The target is an LNS2/PITP domain-containing protein.

Target sequence: MRSVLILLAALCCSGCSTLANEFVDAPMDHAKAVVFDIDGTLTPTPLSIWSVREAAAETVQHFANQGFTIFYVTARIPLFQWQIPGWLESNNFPTGNLYLTQNSEDRSDHARFKTRILNQLIEHGWVIERAFGDSSSDFKAYSAANLTQEQVFALLRQGSDQCQPGVWARCLTSWLEYLNAVNP

Starting binder sequence: MSRAERFAARAAELRERYRAHLEDPERNRDGSPASPEQQVDLRAIGWALAVIERPPEDDPERWREILRRVLALAERRGFREIADLLREVLGL

Structure prediction before any mutation:
């Protein structure tokens, strides 16, 4: 199996380099998808970008093994985007499609950026059955893309007392909680 | 304790001290509301601490170049203690 993360940079904006986003049509027999934020969701906190949450890769692999297409959607700024493909591979995350901020507009409004990505995925025929995040901007985007409360799960950041506000089914303290209690 | 371990410990301390500014950056060091551009700078500063705390094993010249760029941001945004650490890490 080839691990291919889509890395295309056709043009730089003023003084920066940005990996291009590509949208492919959902196959007729494999349209179900799951969306994962990265920073704070697969990492313990938004700042701990070289760390990985326990059982994060195993959880994503569980979805991949059930036939879901994996979408990683992150508001990581360009200065640190180069790290993501290697970090995913080194931590045994399954092959998935990576969607990144492209310009200053994306970076100034993360909820709008993520809403646009999700709407484009839906327009290309993907059926997003679950979405995971840690930030209120994630939950706002998931709601704006018409995901229901039951489809959305929040991750509690390491060192925090509660998940950020939003429309979600459950505030998960760990990925093991999801695997054992929500999707046994 | 090695030099890298001392830097990592200091980075972790600064990350926790400035968590409110760096993890969800809504306010500048001086308490004023951060513009979208300033919020990007604050995130870059916070992620640079993560590099120092746990340096990537590959591509050391790339992450050192990133740290040089963030040093200027930390100075401009008034994070003197973080700028001091960055200078020490970079050998300046």
């Amino acid at each position: 199996m080839r691990s291919v993360l889509i890395l295309l940079a056709a043009l730089c904006c003023s003084g920066c380099s940005t990996l291009a986003n590509e949208f492919v049509d959902a196959p007729m027999d494999h349209a179900k998808a799951v969306v994962f934020d990265i920073d704070g969701t697969l990492t313990p906190t938004p700042l701990s970008i070289w760390s990985v949450r326990e059982a994060a890769a195993e959880t994503v692999q569980h979805f991949a093994n059930q036939g879901f297409t994996i979408f990683y959607v992150t508001a990581r700024i360009p200065l640190f985007q180069w790290q993501i493909p290697g970090w995913l591979e080194s931590n045994n995350f399954p092959t998935g499609n990576l969607y990144l901020t492209q310009n200053s507009e994306d970076r100034s409004d993360h909820a709008r950026f993520k809403t646009r990505i999700l709407n484009q995925l839906i327009e290309h025929g993907w059926v997003i059955e679950r979405a995971f995040g840690d930030s209120s901007s994630d939950f706002k985007a998931y709601s704006a893309a018409n995901l229901t409360q039951e489809q959305v799960f929040a991750l509690l950041r390491q060192g925090s007392d509660q998940c950020q506000p939003g429309v979600w089914a459950r505030c998960l303290t760990s990925w093991l909680e999801y695997l054992n209690a929500v999707n046994p | 304790m090695s030099r890298a371990e001392r830097f990592a410990a200091r980075a972790a301390e600064l990350r926790e001290r400035y968590r409110a500014h760096l993890e969800d950056p809504e306010r500048n060091r001086d308490g004023s509301p951060a513009s979208p551009e300033q919020q990007v700078d604050l995130r870059a500063i916070g992620w640079a601490l993560a590099v120092i705390e746990r340096p990537p094993e590959d591509d050391p010249e790339r992450w050192r170049e990133i740290l040089r760029r963030v040093l200027a941001l930390a100075e401009r945004r008034g994070f003197r203690e973080i700028a001091d650490l960055l200078r020490e890490v970079l050998g300046l």

All structures and binding outcomes described here are computed predictions, not measurements.

The first step makes two substitutions in helix 1 of the binder, H21→L and L22→F. Predicted affinity rises, and this variant becomes the reference, the design on which further steps build and against which they are judged. L22 only grazes target L47, whereas the larger phenylalanine rests against it. Position 21 has no stable target contact either way, so F22 is the likelier contributor, though it is not tested alone. Elsewhere, binder R54 gains a hydrogen bond to target S51, and binder R69 leaves target L79.

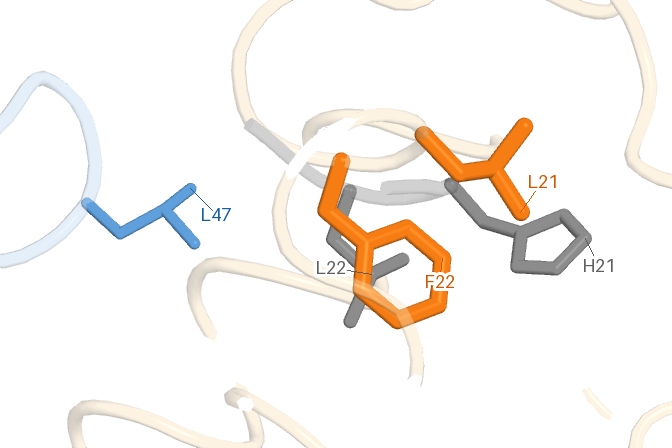
L22→F and H21→L with target L47, showing old side chains in gray, new ones in orange and target residues in blue. Only one of the repeated predictions is pictured each time, with dashes for its possible hydrogen bonds; the text follows the consensus of the predictions, so the two can differ.

Next come R19→K, P36→I and I66→R, which are predicted to be very harmful. The variant cannot be placed reliably on the target, so only the old contacts offer clues. In the reference, R19 hydrogen-bonds to the backbone of target G159, P36 lies against target S108, and I66 nestles among target L79, F80 and W82. A charged arginine probably suits that hydrophobic patch poorly.

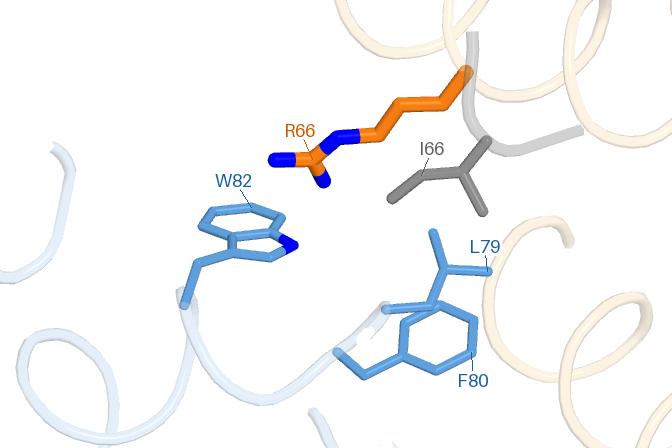
I66→R with target L79, F80 and W82, the variant overlaid on the reference pose.

With R19→E and G91→D, predicted affinity falls sharply. Glutamate cannot donate the hydrogen bond that R19 gives to target G159, and it finds no other lasting contact. Loop position 91 has no regular partner on the target before or after. The lost bond, the added negative charge or both may be responsible.

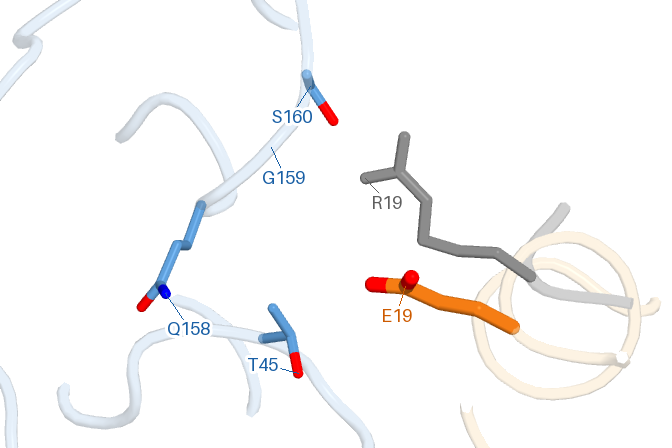
R19→E with target T45, Q158, G159 and S160.

R54→Y, in the loop after helix 2, and R62→V, in helix 3, are computed to be strongly unfavorable. The substitutions remove one arginine that hydrogen-bonds to target S51 and another that lies against target W82. A short valine may fail to reach the tryptophan, but the modelled complex is too uncertain to show this.

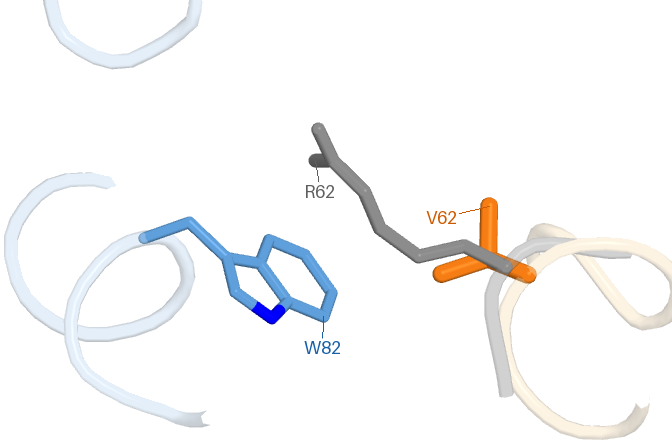
R62→V with target W82, the variant superimposed on the reference pose.

A variant with V51→F and R54→L is predicted to bind worse. In helix 2, V51 touches target W50, and phenylalanine extends this contact to target I49 and F80. Meanwhile, L54 loses the hydrogen bond to target S51, only skimming it and target W50, and binder D59 comes away from target W82. Broader hydrophobic contact at one position does not guarantee a better design.

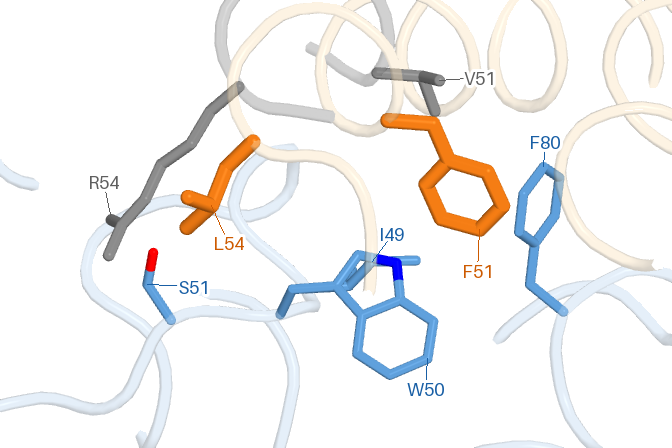
V51→F and R54→L with target I49, W50, S51 and F80.

Introducing two glycines, R19→G and A44→G, is predicted to be harmful. The bond from position 19 to target G159 disappears again, while position 44 keeps its faint contact with target I77 and F80. Both sites are helical, so glycine's flexibility may add a cost by weakening the helices.

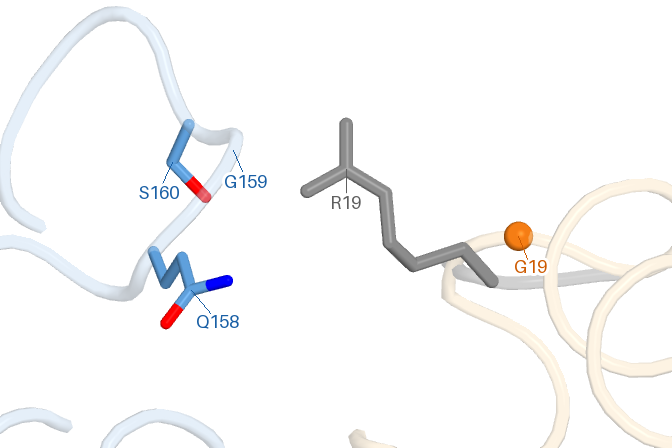
R19→G with target Q158, G159 and S160.

The next step combines E23→D, W47→Y and W63→D, and predicted affinity falls steeply. In the reference, E23 forms a salt bridge with target R157 and leans on target P46 and L47, while W63 meets target W82. Neither aspartate holds on to the target. Binder W47 hydrogen-bonds to the backbone of target P46 and fits among target L47, I49, R76, I77 and F80, of which tyrosine retains only I77 and F80. The binder also shifts, separating its V51 from target W50 and its D59 from target W82. With all three helices altered, no single substitution can be blamed.

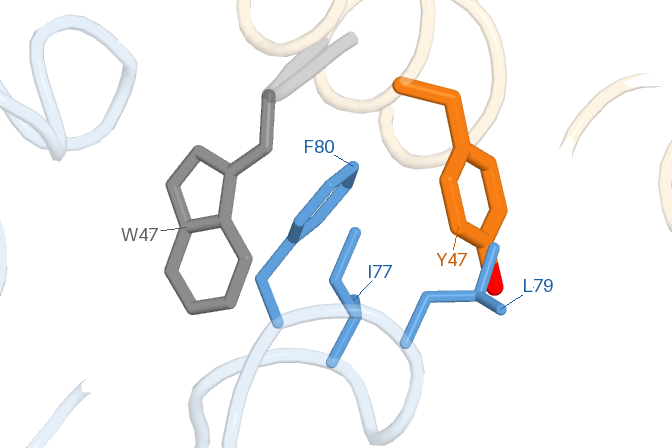
W47→Y with target I77, L79 and F80, the reference binder overlaid on the new pose.

D24→A together with R54→P is computed to be very unfavorable, and no dependable binding arrangement emerges. Loop residue D24 normally makes a salt bridge with target R157 and a hydrogen bond to target Q164, neither of which an alanine side chain can supply. Proline replaces the arginine that bonds to target S51 and may also distort its loop.

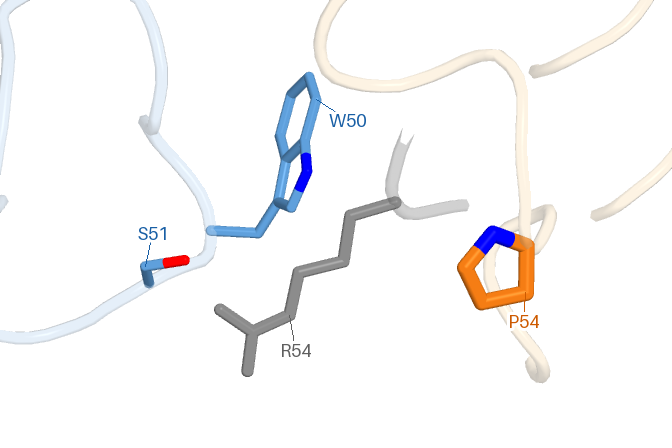
R54→P with target W50 and S51, the variant placed on the reference pose.

The pair Q38→E and W63→H is predicted to be helpful, and both substitutions join the reference. Position 38, in helix 2, makes no persistent target contact in either form. Histidine keeps position 63 against target W82 with a smaller, more polar ring, although binder D59 loses its contact with that residue. These contacts do not explain the gain.

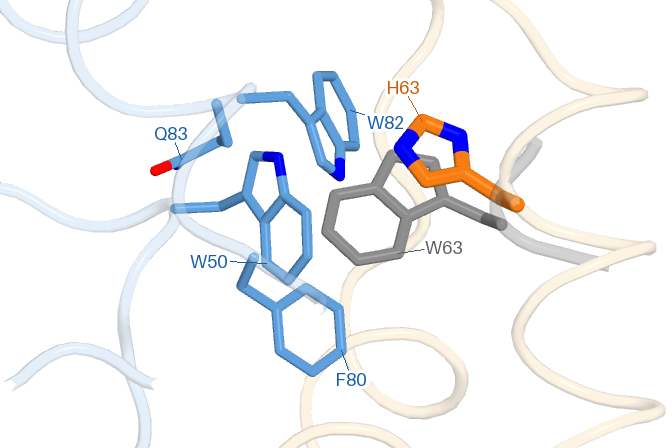
W63→H with target W50, F80, W82 and Q83.

After the loop substitutions D24→Y and D58→N, the design is predicted to bind much worse. Tyrosine lies against target P46 and R157 and hydrogen-bonds to the latter, but D24's salt bridge and its bond to target Q164 are gone. Binder E23 loses its own salt bridge to target R157 as well. Since position 58 has no stable contact in either design, the result suggests that this target arginine prefers charged partners.

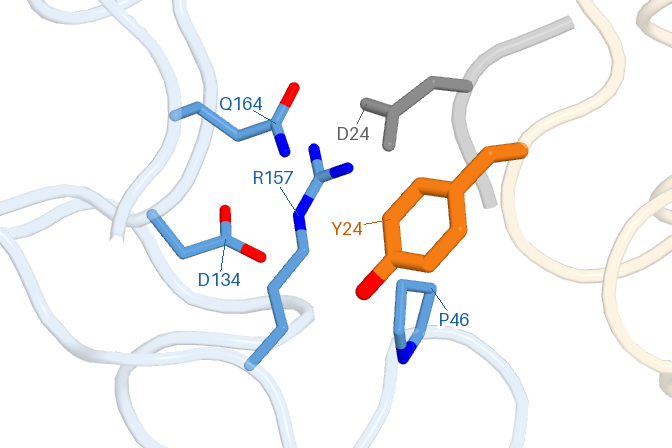
D24→Y with target P46, D134, R157 and Q164.

A44→Y and I66→F add two aromatic rings, and predicted affinity falls a long way. Y44 presses on target I77, which alanine only brushed, and F66 contacts target I77 and L79, giving up target F80 and W82. The binder moves: its E23 trades the salt bridge with target R157 for a hydrogen bond to target T45, and its P36 and V40 leave target S108 and I77. New contacts from binder R43 and R54 to target H110 and W50 do not compensate. The rings may be too bulky for the original fit.

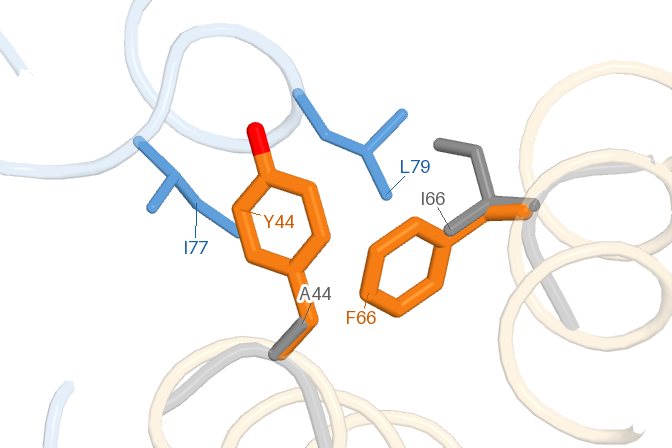
I66→F and A44→Y with target I77 and L79, the reference binder superimposed on the new pose.

Combining G46→A with R54→H is predicted to be highly harmful. G46, in helix 2, just reaches target L47, so even a methyl group might crowd this spot, and histidine may not preserve the bond to target S51. Both explanations are tentative, because the variant's position on the target is unresolved.

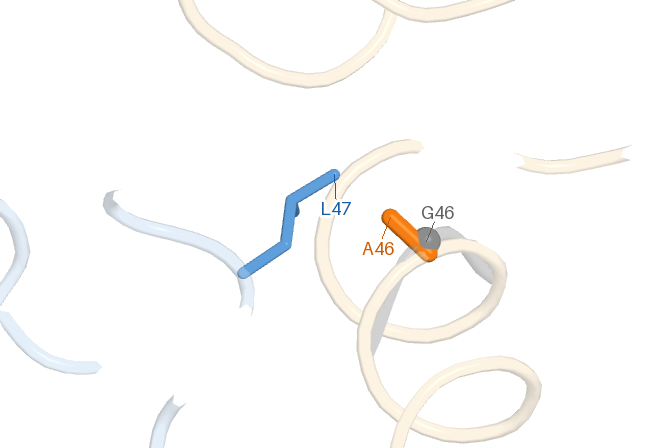
G46→A with target L47.

A48→V and R62→L are computed to be strongly unfavorable. In helix 2, valine gains a marginal contact with target F80 where alanine had none, and leucine rests on target W82 as arginine did. The contacts leave so large a loss unexplained, though the charge of R62 or valine's poorer fit to a helix could matter.

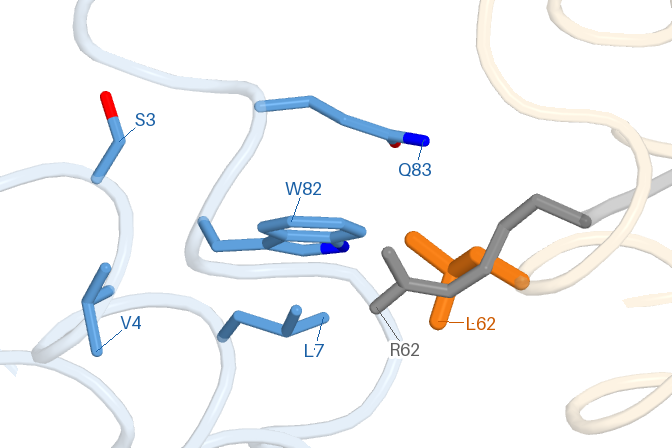
R62→L with target S3, V4, L7, W82 and Q83.

With F22→L and D24→E, predicted affinity falls markedly. Returning to leucine loosens the contact with target L47. Glutamate keeps the salt bridge to target R157 but loses the hydrogen bond to target Q164, and binder R54 no longer bonds to target S51. Side-chain length may therefore matter alongside charge at position 24, although its effect cannot be separated from that of losing F22.

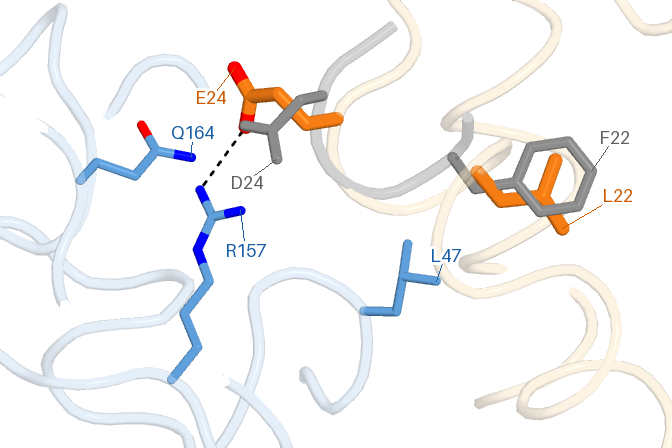
D24→E and F22→L with target L47, R157 and Q164.

The following step brings W47→M, R54→N and D58→E. Predicted affinity rises greatly, and all three enter the reference. Methionine gives up tryptophan's hydrogen bond to target P46 and its contact with target R76, yet keeps target L47, I49, I77 and F80. Its flexible chain may settle more easily among these hydrophobic residues. N54 retains only a glancing contact with target S51, and E58 now brushes target S90. Credit belongs to the set, which shows that the old hydrogen bonds from positions 47 and 54 are dispensable in this combination.

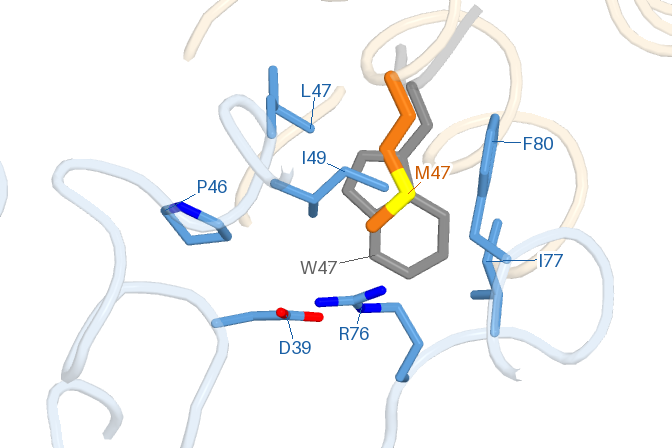
W47→M with target D39, P46, L47, I49, R76, I77 and F80.

A design carrying M47→V and V70→W is predicted to bind worse. The shorter valine holds target L47, I49 and F80 but misses target I77. In helix 3, W70 leans on target L79, which V70 scarcely reached, while binder I66 loses target L79 and W82. Binder A50 picks up target L47. Plausibly, valine underfills its site and tryptophan displaces a useful neighbor.

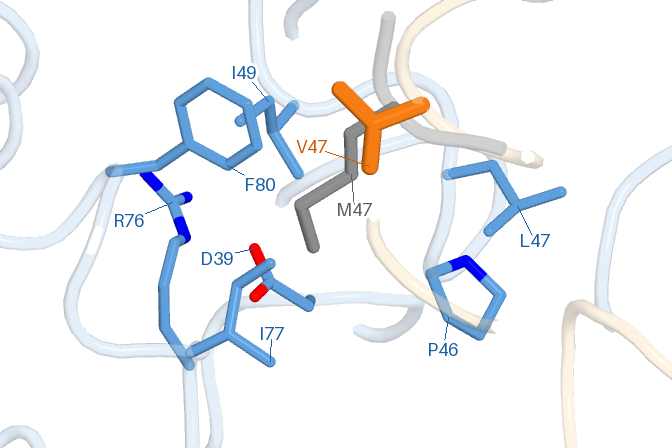
M47→V with target D39, P46, L47, I49, R76, I77 and F80.

Back in helix 1, R19→H and F22→M are computed to be unfavorable. Histidine loses both the hydrogen bond and the close contact that arginine makes with target G159. Methionine only skims target L47, and binder R15 also parts from that leucine. The reach of arginine and the broad ring of phenylalanine seem better suited here.

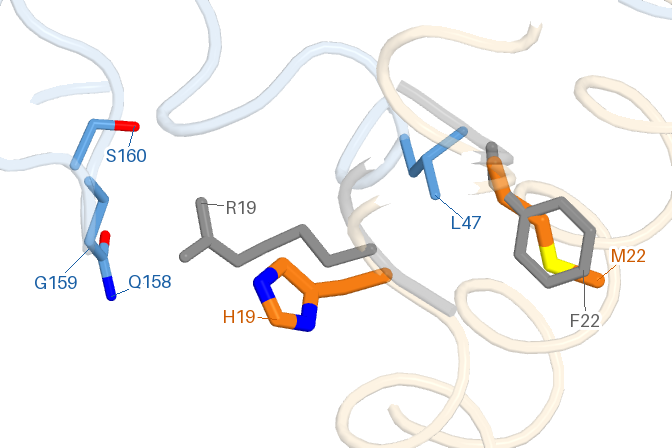
R19→H and F22→M with target L47, Q158, G159 and S160.

A44→W with R62→H is predicted to be very harmful, and the variant has no trustworthy placement on the target. A44 lightly touches target I77 and L79, where there may be too little room for tryptophan. Histidine might also be a poor stand-in for arginine against target W82.

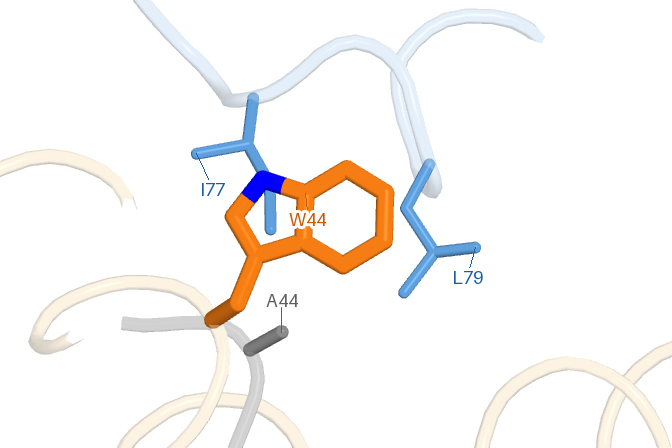
A44→W with target I77 and L79.

The best design carries H21→L, L22→F, Q38→E, W47→M, R54→N, D58→E and W63→H. It is predicted to bind far better than the starting binder, and its interface is modelled with confidence.

Final binder sequence: MSRAERFAARAAELRERYRALFEDPERNRDGSPASPEEQVDLRAIGMALAVIENPPEEDPERHREILRRVLALAERRGFREIADLLREVLGL

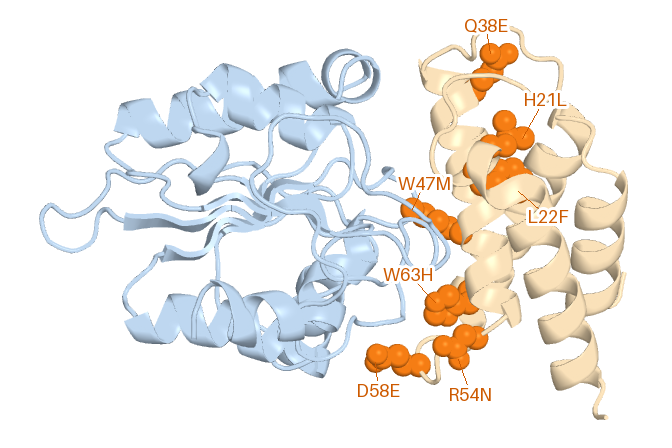
The final complex, with the target in pale blue, the binder in pale orange and side chains that differ from the start as orange spheres.

The predictions favor a binder that covers the target's hydrophobic residues with side chains of suitable size. Flexible M47 fits among target L47, I49, I77 and F80, aromatic F22 covers target L47, and aliphatic I66 meets target L79, F80 and W82. Around them, binder R15, V40, R43 and V51 add contacts to the same surface, and binder P36 and P56 rest on target S108 and W50. Arginine remains the preferred choice at position 62, against target W82, and histidine serves at 63, where it ends up against target W50.

On the polar side, the predictions favor acidic E23 and D24 facing target R157, with the aspartate also bonding to target Q164, and a long hydrogen-bond donor, R19, reaching the backbone of target G159. They argue against disturbing that network, placing large rings at binder positions 44, 51, 66 or 70, putting a charge at 66, or shortening 47 to valine. Because every step changes several residues, each of these preferences is an inference from combinations.